Side-chain replacements in an antibody Fv against ribose-5-phosphate isomerase B

The target was ribose-5-phosphate isomerase B from Actinomycetes: MKIAIGSDSSGHGLKDAVIAHLQESGHEVIDVGWDGAGEAEYSAHYAKQVAHLIRDEAADRGVLICGTGIGISISANKVRGIRAAVCSEPFTAKHTREHNGSQIIAFGAFVVAPEMAFAITDAFLGAEFKGGIYQERFEIIAGIEAEEARV

The starting binder was an antibody Fv: VH: EVQLVQSGAEVKKPGASVKVSCKASGYTKDIKLLHWVRQAPGQGLEWIGGIYMQIGNAKYRQKFQGRVTMTADTSTSTVYMELSSLRSEDTAVYYCARPSDYYSSYSDDYGLDVWGQGTLVTVSS VL: DVQVTQSPSSLSASVGDRVTITCRSSQSLLAINKYTTLSWYLHKPGKAPQLLIYEVSNRASGVPDRFSGSGSGTDFTLTISSLQPEDFATYYCMQYDSGRNTFGQGTKVEIK

Computed backbone of the complex, before any changes:
């Protein structure tokens, strides 16, 4: 699976650990986060880069990491057609994919240790959107987005 | 502001390859697709594919899959499109194009408003 | 594969005429799992294409207000309210869908 990953400076170390984990699991990783050199951008910049790769079908799933995961997730959700969720444990990571069709998960380097980040990521990547009733609910959310974009 | 400057006209024989360059001045760090579009004589515009300059990932129209390769050199801000196994119907003006940052809304208002000057490729025996 | 069809293929008009060009896509722009949109371009021989309308109805910078776009779903329209001498050109719609573009076949607007 192709995984786009991004982080600001706060998430940089945890990002590198998650990359290694994903590569060991046989995934292709596209790293568009801060590389550790020079001044980092704000987390919204990295959220936008990952979200664009997902939107354009250049990557299958995304992972975003900042201090808490919250700001970077909110930023990704401003890109049309993108659903990102903050997940600090594997239950919500699995459910957001299955029920909400989320393409991106986010978590915080101040919130989760590397082993928890691996569990969160594995739960998300091992899950698929269930369709059926969840498709109908998803279409309501997408309808709100489409209505707001008309102005 | 971004400007796109393309390499000069090419004359090729059938079966050869051509490599057209597109240099972006004023390039930003934002990851956006740079697209290639062609127009054969008497024909309409045709999208060939696009590439993310910063990561090298490319997308091709299925018609060109296997004959086209797009690459990027970030150190020179240059994208290349190589088309192989040329045929006479590949005679066309080839354009590179991208969205500008002029419409810098959060929603990424999509439209190709920055275009290169075009490169004539002629395939003749 | 997305198919985009323009109508008419050509038309003849006089300066001052109202011109309407339609574009139909095989894929709805209301696709829930993907970002899709439609734009309109003007193209004259020997020049690069020029963006006129983006995201269905927004005029690009410097485009006169005689150009307008409308539509939804699969059906879209470019309208020139009062044709000017500089408007004789070939017009294209283009659908953007998740990093891929598809042009319509073009509509040539000629002087009558």
């Amino acid at each position: 699976m192709k995984i786009a990953i991004g982080s600001d400076s706060s998430g940089h170390g945890l990002k590198d650990a998650v990359i290694a984990h994903l590569q060991e699991s046989g995934h292709e990783v596209i790293d568009v986060g801060w590389d550790g050199a020079g001044e980092a951008e704000y987390s919204a910049h990295y959220a936008k880069q990952v979200a664009h790769l997902i939107r354009d079908e250049a990557a299958d799933r995304g992972v975003l990491i900042c201090g808490t995961g919250i700001g970077i997730s909110i930023s990704a959700n401003k890109v049309r057609g993108i659903r990102a969720a903050v997940c600090s444990e594997p239950f919500t990571a699995k459910h957001t994919r299955e029920h909400n069709g989320s393409q991106i998960i986010a978590f915080g380097a101040f919130v989760v240790a590397p082993e928890m980040a691996f569990a969160i990521t594995d739960a998300f990547l091992g899950a698929e959107f269930k369709g059926g009733i969840y498709q109908e609910r998803f279409e309501i959310i997408a309808g709100i987005e489409a209505e707001e974009a008309r102005v | 502001e971004v400007q796109l400057v393309q390499s000069g006209a090419e004359v090729k024989k059938p079966g050869a390859s051509v490599k057209v360059s597109c240099k972006a001045s004023g390039y930003t760090k934002d990851i956006k697709l740079l697209h290639w579009v062609r127009q054969a004589p008497g024909q309409g515009l045709e999208w060939i594919g696009g590439i993310y300059m910063q990561i090298g990932n490319a997308k091709y129209r299925q018609k060109f899959q296997g004959r086209v390769t797009m690459t990027a050199d970030t150190s020179t801000s240059t994208v290349y499109m190589e088309l192989s196994s040329l045929r006479s119907e590949d005679t066309a003006v080839y354009y590179c194009a991208r969205p500008s940052d002029y419409y810098s809304s959060y929603s990424d208002d999509y439209g190709l408003d920055v275009w290169g000057q075009g490169t004539l490729v002629t395939v003749s025996s | 594969d997305v198919q985009v069809t323009q109508s008419p293929s050509s038309l003849s008009a006089s300066v001052g005429d109202r011109v309407t060009i339609t574009c139909r896509s095989s894929q709805s722009l209301l696709a829930i799992n993907k970002y899709t949109t439609l734009s309109w371009y003007l193209h004259k021989p020997g020049k690069a294409p020029q963006l006129l309308i983006y995201e269905v109805s927004n005029r690009a910078s410097g485009v006169p207000d005689r150009f307008s776009g409308s539509g939804s779903g699969t059906d879209f329209t470019l309208t020139i309210s009062s044709l000017q001498p500089e408007d004789f050109a070939t017009y294209y719609c283009m659908q953007y869908d998740s990093g891929r573009n598809t042009f319509g076949q073009g509509t040539k607007v000629e002087i009558k």

Binder residues carry the prefix H: (heavy) or L: (light), target residues have none, and numbering is sequential along each chain. Every structure and every verdict on binding came from computation, not measurement.

The site combined charged helices and loops with hydrophobic patches. H:Y52 lay against L53, D56 and A58 and, like L:Y96, hydrogen-bonded to D56. L:K34 and L:E55 formed salt bridges with E57 and R80, while H:I31, H:I55 and L:I32 rested on V32, I30 and F138, respectively. Each variant was compared with the baseline, the best design up to that point.

With L:L30→N present, the binder's predicted hold on the target tightened. Neither residue made steady contact from this CDR-L1 position, so the contacts did not explain the gain. The replacement was kept.

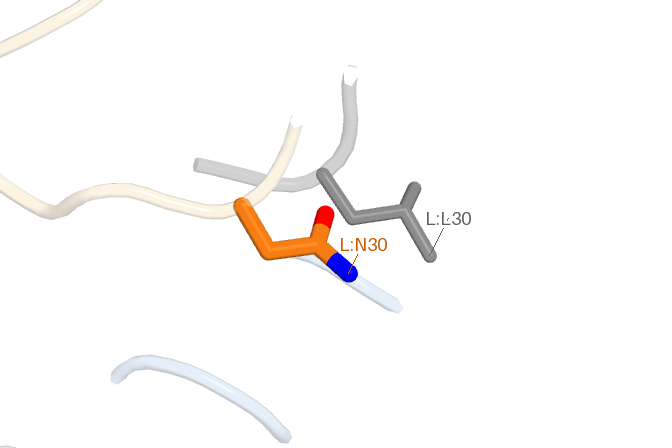
L:L30→N, with the old binder overlaid on the new pose and no target residue near enough to draw; close-ups show old side chains gray, new ones orange and target residues blue. Throughout, dashed lines are the polar contacts of just the one model drawn; only those that persist from model to model count as bonds in the text.

Carrying H:L33→F, the Fv was predicted to bind far more weakly. The CDR-H1 leucine had no steady target contact, and the variant could not be placed confidently, leaving the cause unclear. Leucine stayed.

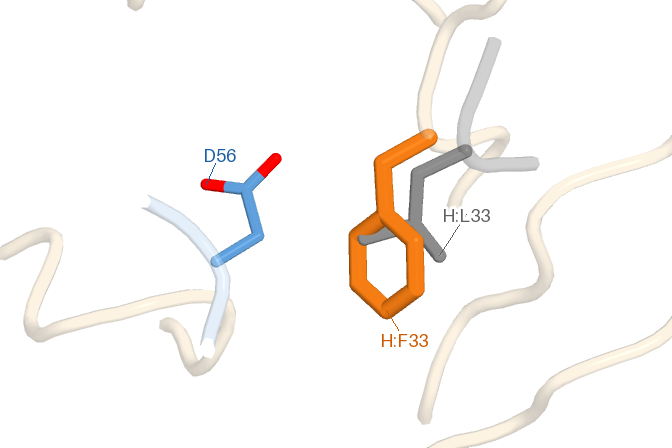
H:L33→F beside target D56.

Against the baseline, L:I32→P, L:N33→F and L:S98→G together improved predicted binding. In CDR-L1, the asparagine had only grazed the target, whereas phenylalanine lay against R97, G101 and F129. Proline retained contact with F129, exchanged F138 for Q135 and lacked isoleucine's backbone hydrogen bond to R83. In CDR-L3, glycine gave up serine's packing against E57. Burial of the new aromatic ring may have helped, although it was not tested alone. All three entered the baseline.

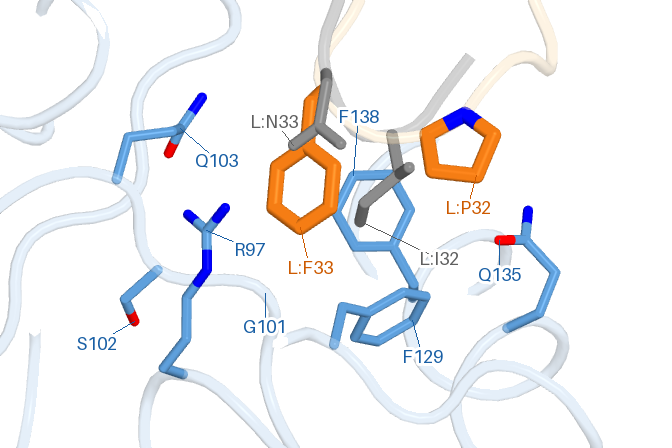
L:I32→P and L:N33→F among target R97, G101, F129, Q135 and F138.

When this baseline carried H:L33→F, its computed affinity held about steady. Both side chains merely brushed D56, and H:Y110 lost its hydrogen bond and packing with R55 at no evident cost. The replacement was not adopted.

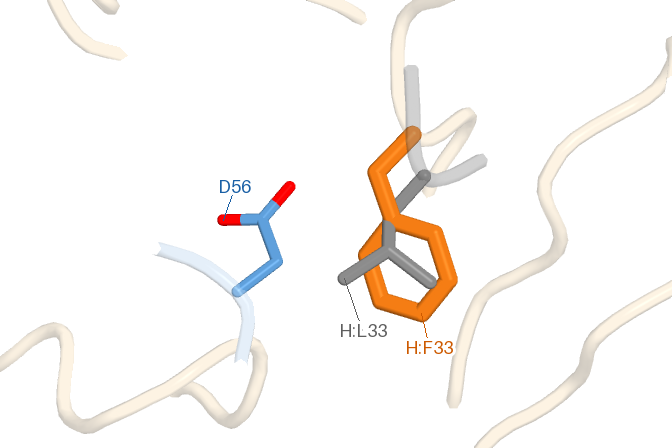
H:L33→F with target D56.

For the L:A31→D variant, predicted affinity rose. Neither residue contacted the target steadily, but its CDR-L1 neighbor L:P32 gained a backbone hydrogen bond to R83, suggesting an indirect effect on how the loop sat. Aspartate was carried forward.

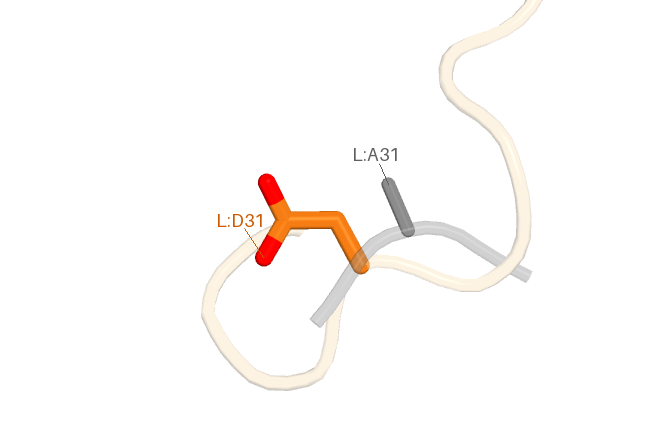
L:A31→D, with no target residue near enough to draw.

With H:Y52→A, L:P32→E and L:D97→H present, the modelled hold loosened greatly, and no reliable pose emerged. Alanine removed the CDR-H2 ring and hydroxyl that had engaged the surface around D56. Glutamate put a charge where proline had met F129 and F138, and histidine replaced a CDR-L3 acid close to E57. Either of the first two could plausibly have done the damage, and the set was discarded.

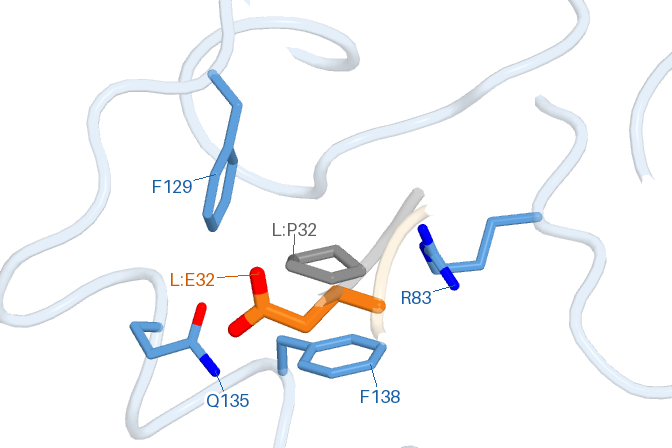
L:P32→E, overlaid on the earlier pose, with target R83, F129, Q135 and F138.

Carrying H:Y103→F, the Fv was expected to bind much like the baseline. This CDR-H3 position had no steady contact with or without its hydroxyl, and a hydrogen bond to target H52 passed from H:D108 to H:D109. Tyrosine stayed.

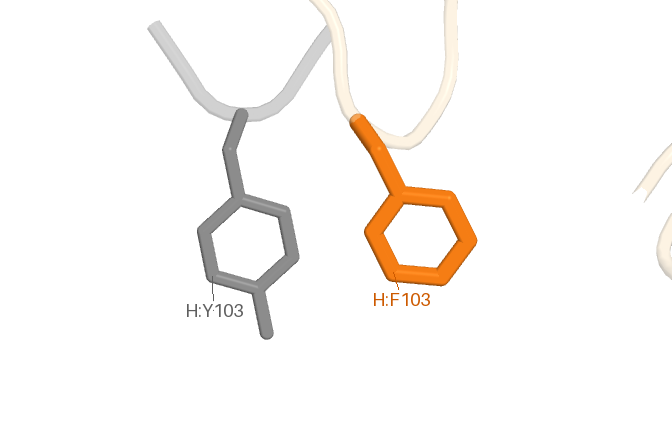
H:Y103→F, with no target residue near enough to draw.

Compared with the baseline, H:K32→E, L:F33→D and L:G98→A worsened predicted binding. The CDR-H1 position had no steady contact before or after, while the new alanine pressed against E57. L:D33 formed a salt bridge with R97 but gave up the ring's packing against R97, G101, Q103 and F129. A charge pair may have been poor compensation for that buried surface, though the effects were not separated here. None was kept.

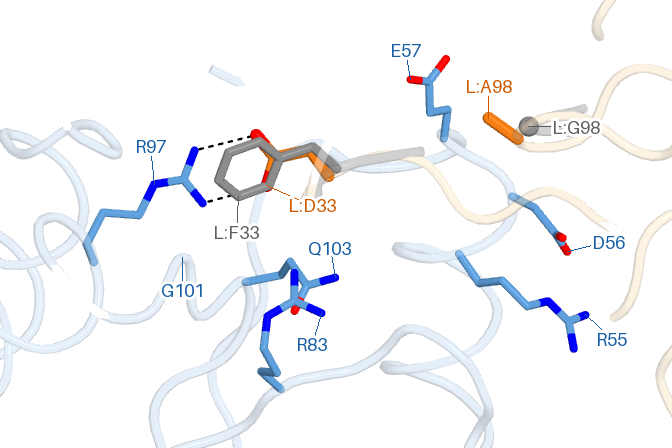
L:F33→D and L:G98→A with target R55, D56, E57, R97, G101 and Q103.

When the binder carried H:K59→D, H:D108→S and L:R100→W, its predicted affinity fell sharply. In CDR-H2, lysine had donated hydrogen bonds to the backbone of D56 and E57, which an aspartate side chain could not do. In CDR-H3, serine lost the salt bridge to K48 and the contacts with target H52. The CDR-L3 position made no steady contact either way. H:D109 took over the pairing with K48, apparently without making up the losses, and the baseline stood.

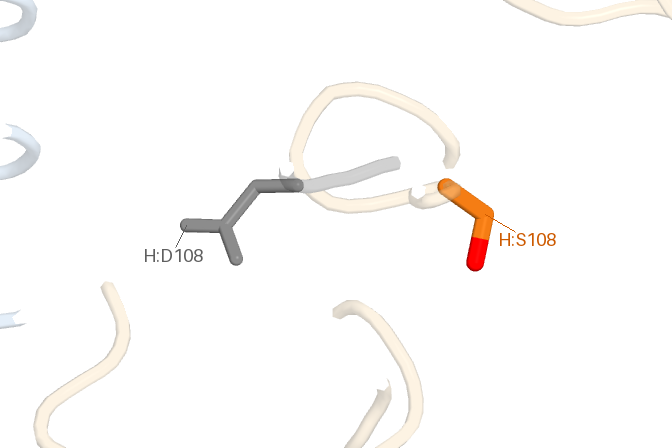
H:D108→S, with the old binder overlaid on the new pose and no target residue near enough to draw.

For the variant with H:I31→F, H:K59→N and H:Y106→Q, computed affinity fell. Phenylalanine lay against V32 and Q49, but the CDR-H1 backbone hydrogen bond to Q49 disappeared. Asparagine, perhaps too short to make lysine's hydrogen bonds, only grazed D56, and glutamine lost a marginal CDR-H3 contact with V79. The missing hydrogen bonds were a plausible cause, and the set was dropped.

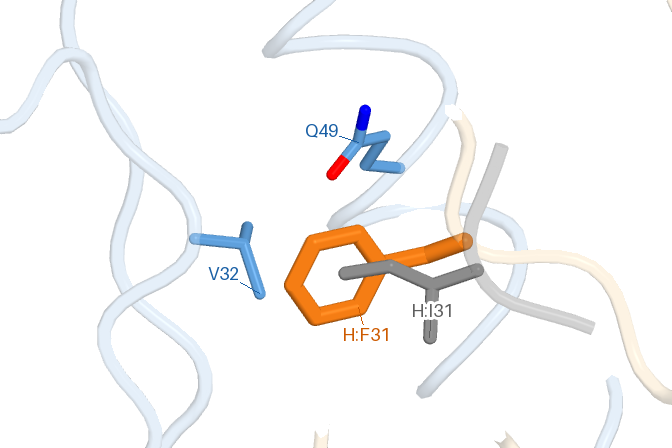
H:I31→F with target V32 and Q49.

With L:G98→A alone, the predicted hold loosened. Glycine had skimmed R55, D56 and E57, whereas alanine pressed against E57, as the original serine had. The loop may have needed glycine's small size or backbone freedom more than an added contact. Glycine stayed.

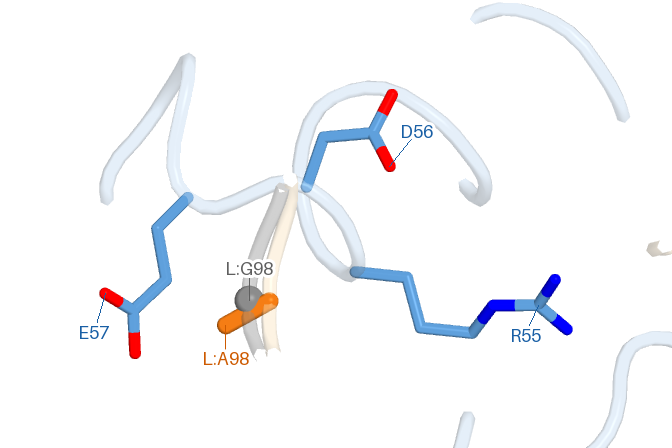
L:G98→A beside target R55, D56 and E57.

Carrying H:I55→L, H:Y106→R and H:Y110→K, the Fv was predicted to be a stronger binder. Leucine preserved the CDR-H2 contact with I30. Neither new basic residue in CDR-H3 touched the target steadily, and the hydrogen bond and packing of H:Y110 with R55 were lost. Elsewhere, however, H:Y102 settled against K48, L:Y35 against G81 and L:E55 against R80, so the gain may have come from a closer overall fit. All three were carried forward.

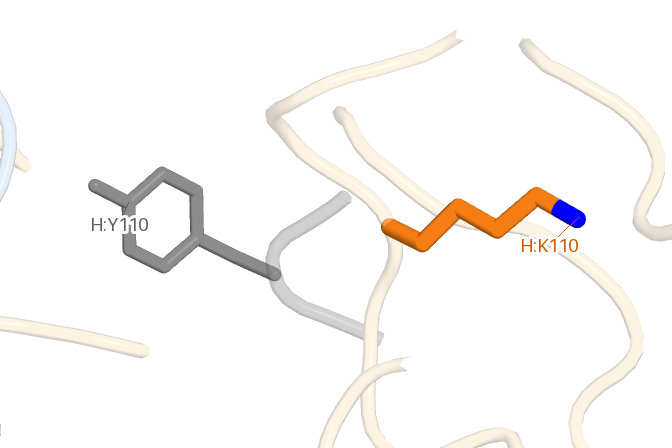
H:Y110→K, with the old binder overlaid on the new pose and no target residue near enough to draw.

Against this baseline, H:L33→F made predicted binding far worse. Leucine now rested on D56, which phenylalanine only brushed. The H:D108 salt bridge to K48 vanished, as did the packing of H:Y102 with K48 and L:Y35 with G81. Since the same replacement had once been neutral, tolerance of the larger ring seemed to depend on its surroundings. Leucine was retained.

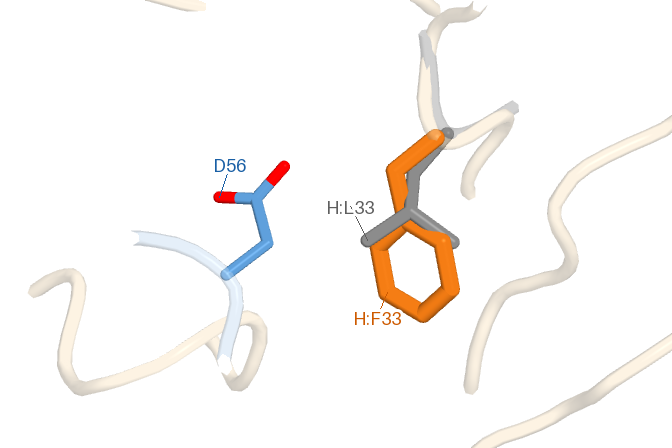
H:L33→F near target D56.

When the binder carried H:I31→A, H:D108→L and H:D109→W, its expected affinity fell steeply. Alanine made a backbone hydrogen bond to Q49 but lost isoleucine's packing with V32 and Q49. Leucine could not pair with the charge of K48, and tryptophan only grazed R55. The pose shifted and H:L55 left I30, probably because several supports changed together. The variant was set aside.

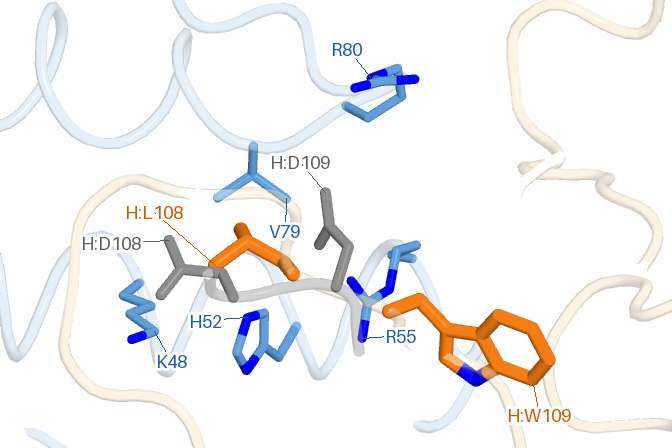
H:D108→L and H:D109→W with target K48, H52, R55, V79 and R80.

The best design therefore combined L:L30→N, L:A31→D, L:I32→P, L:N33→F, L:S98→G, H:I55→L, H:Y106→R and H:Y110→K. Its interface was modelled with confidence, and it was predicted to bind far better than the starting Fv.

Its sequence was: VH: EVQLVQSGAEVKKPGASVKVSCKASGYTKDIKLLHWVRQAPGQGLEWIGGIYMQLGNAKYRQKFQGRVTMTADTSTSTVYMELSSLRSEDTAVYYCARPSDYYSSRSDDKGLDVWGQGTLVTVSS VL: DVQVTQSPSSLSASVGDRVTITCRSSQSLNDPFKYTTLSWYLHKPGKAPQLLIYEVSNRASGVPDRFSGSGSGTDFTLTISSLQPEDFATYYCMQYDGGRNTFGQGTKVEIK

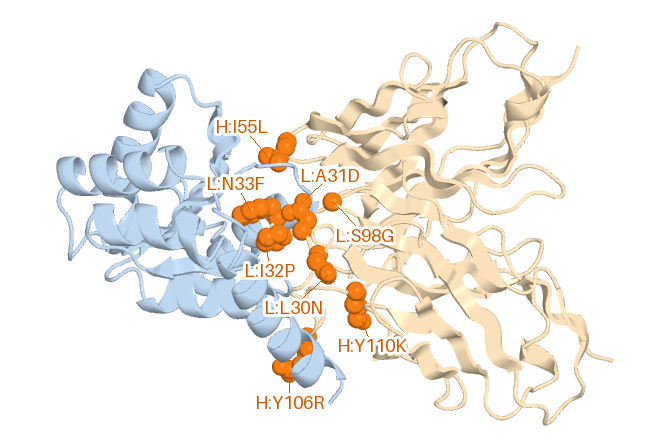
The final complex, with the target pale blue, the binder pale orange and side chains that differ from the start as orange spheres.

On the light chain, the predictions favored nonpolar side chains over the patch around F129, with L:P32 reaching F138 and the aromatic L:F33 reaching R97, although neither was tested alone. Single replacements supported the polar L:N30 and acidic L:D31 beside them, and glycine over alanine at L:G98. The salt bridges from L:K34 to E57 and L:E55 to R80 were present at both start and finish, but those residues were never varied.

On the heavy chain, the predictions favored aliphatic side chains at H:I31, H:L33 and H:L55, hydrogen-bond donors at H:Y52 and H:K59 facing D56, and an acid at H:D108 facing K48, mostly on the evidence of grouped replacements. They argued against phenylalanine in place of H:L33 and, less directly, against acids on the F129 patch or removal of the polar partners of D56 and K48.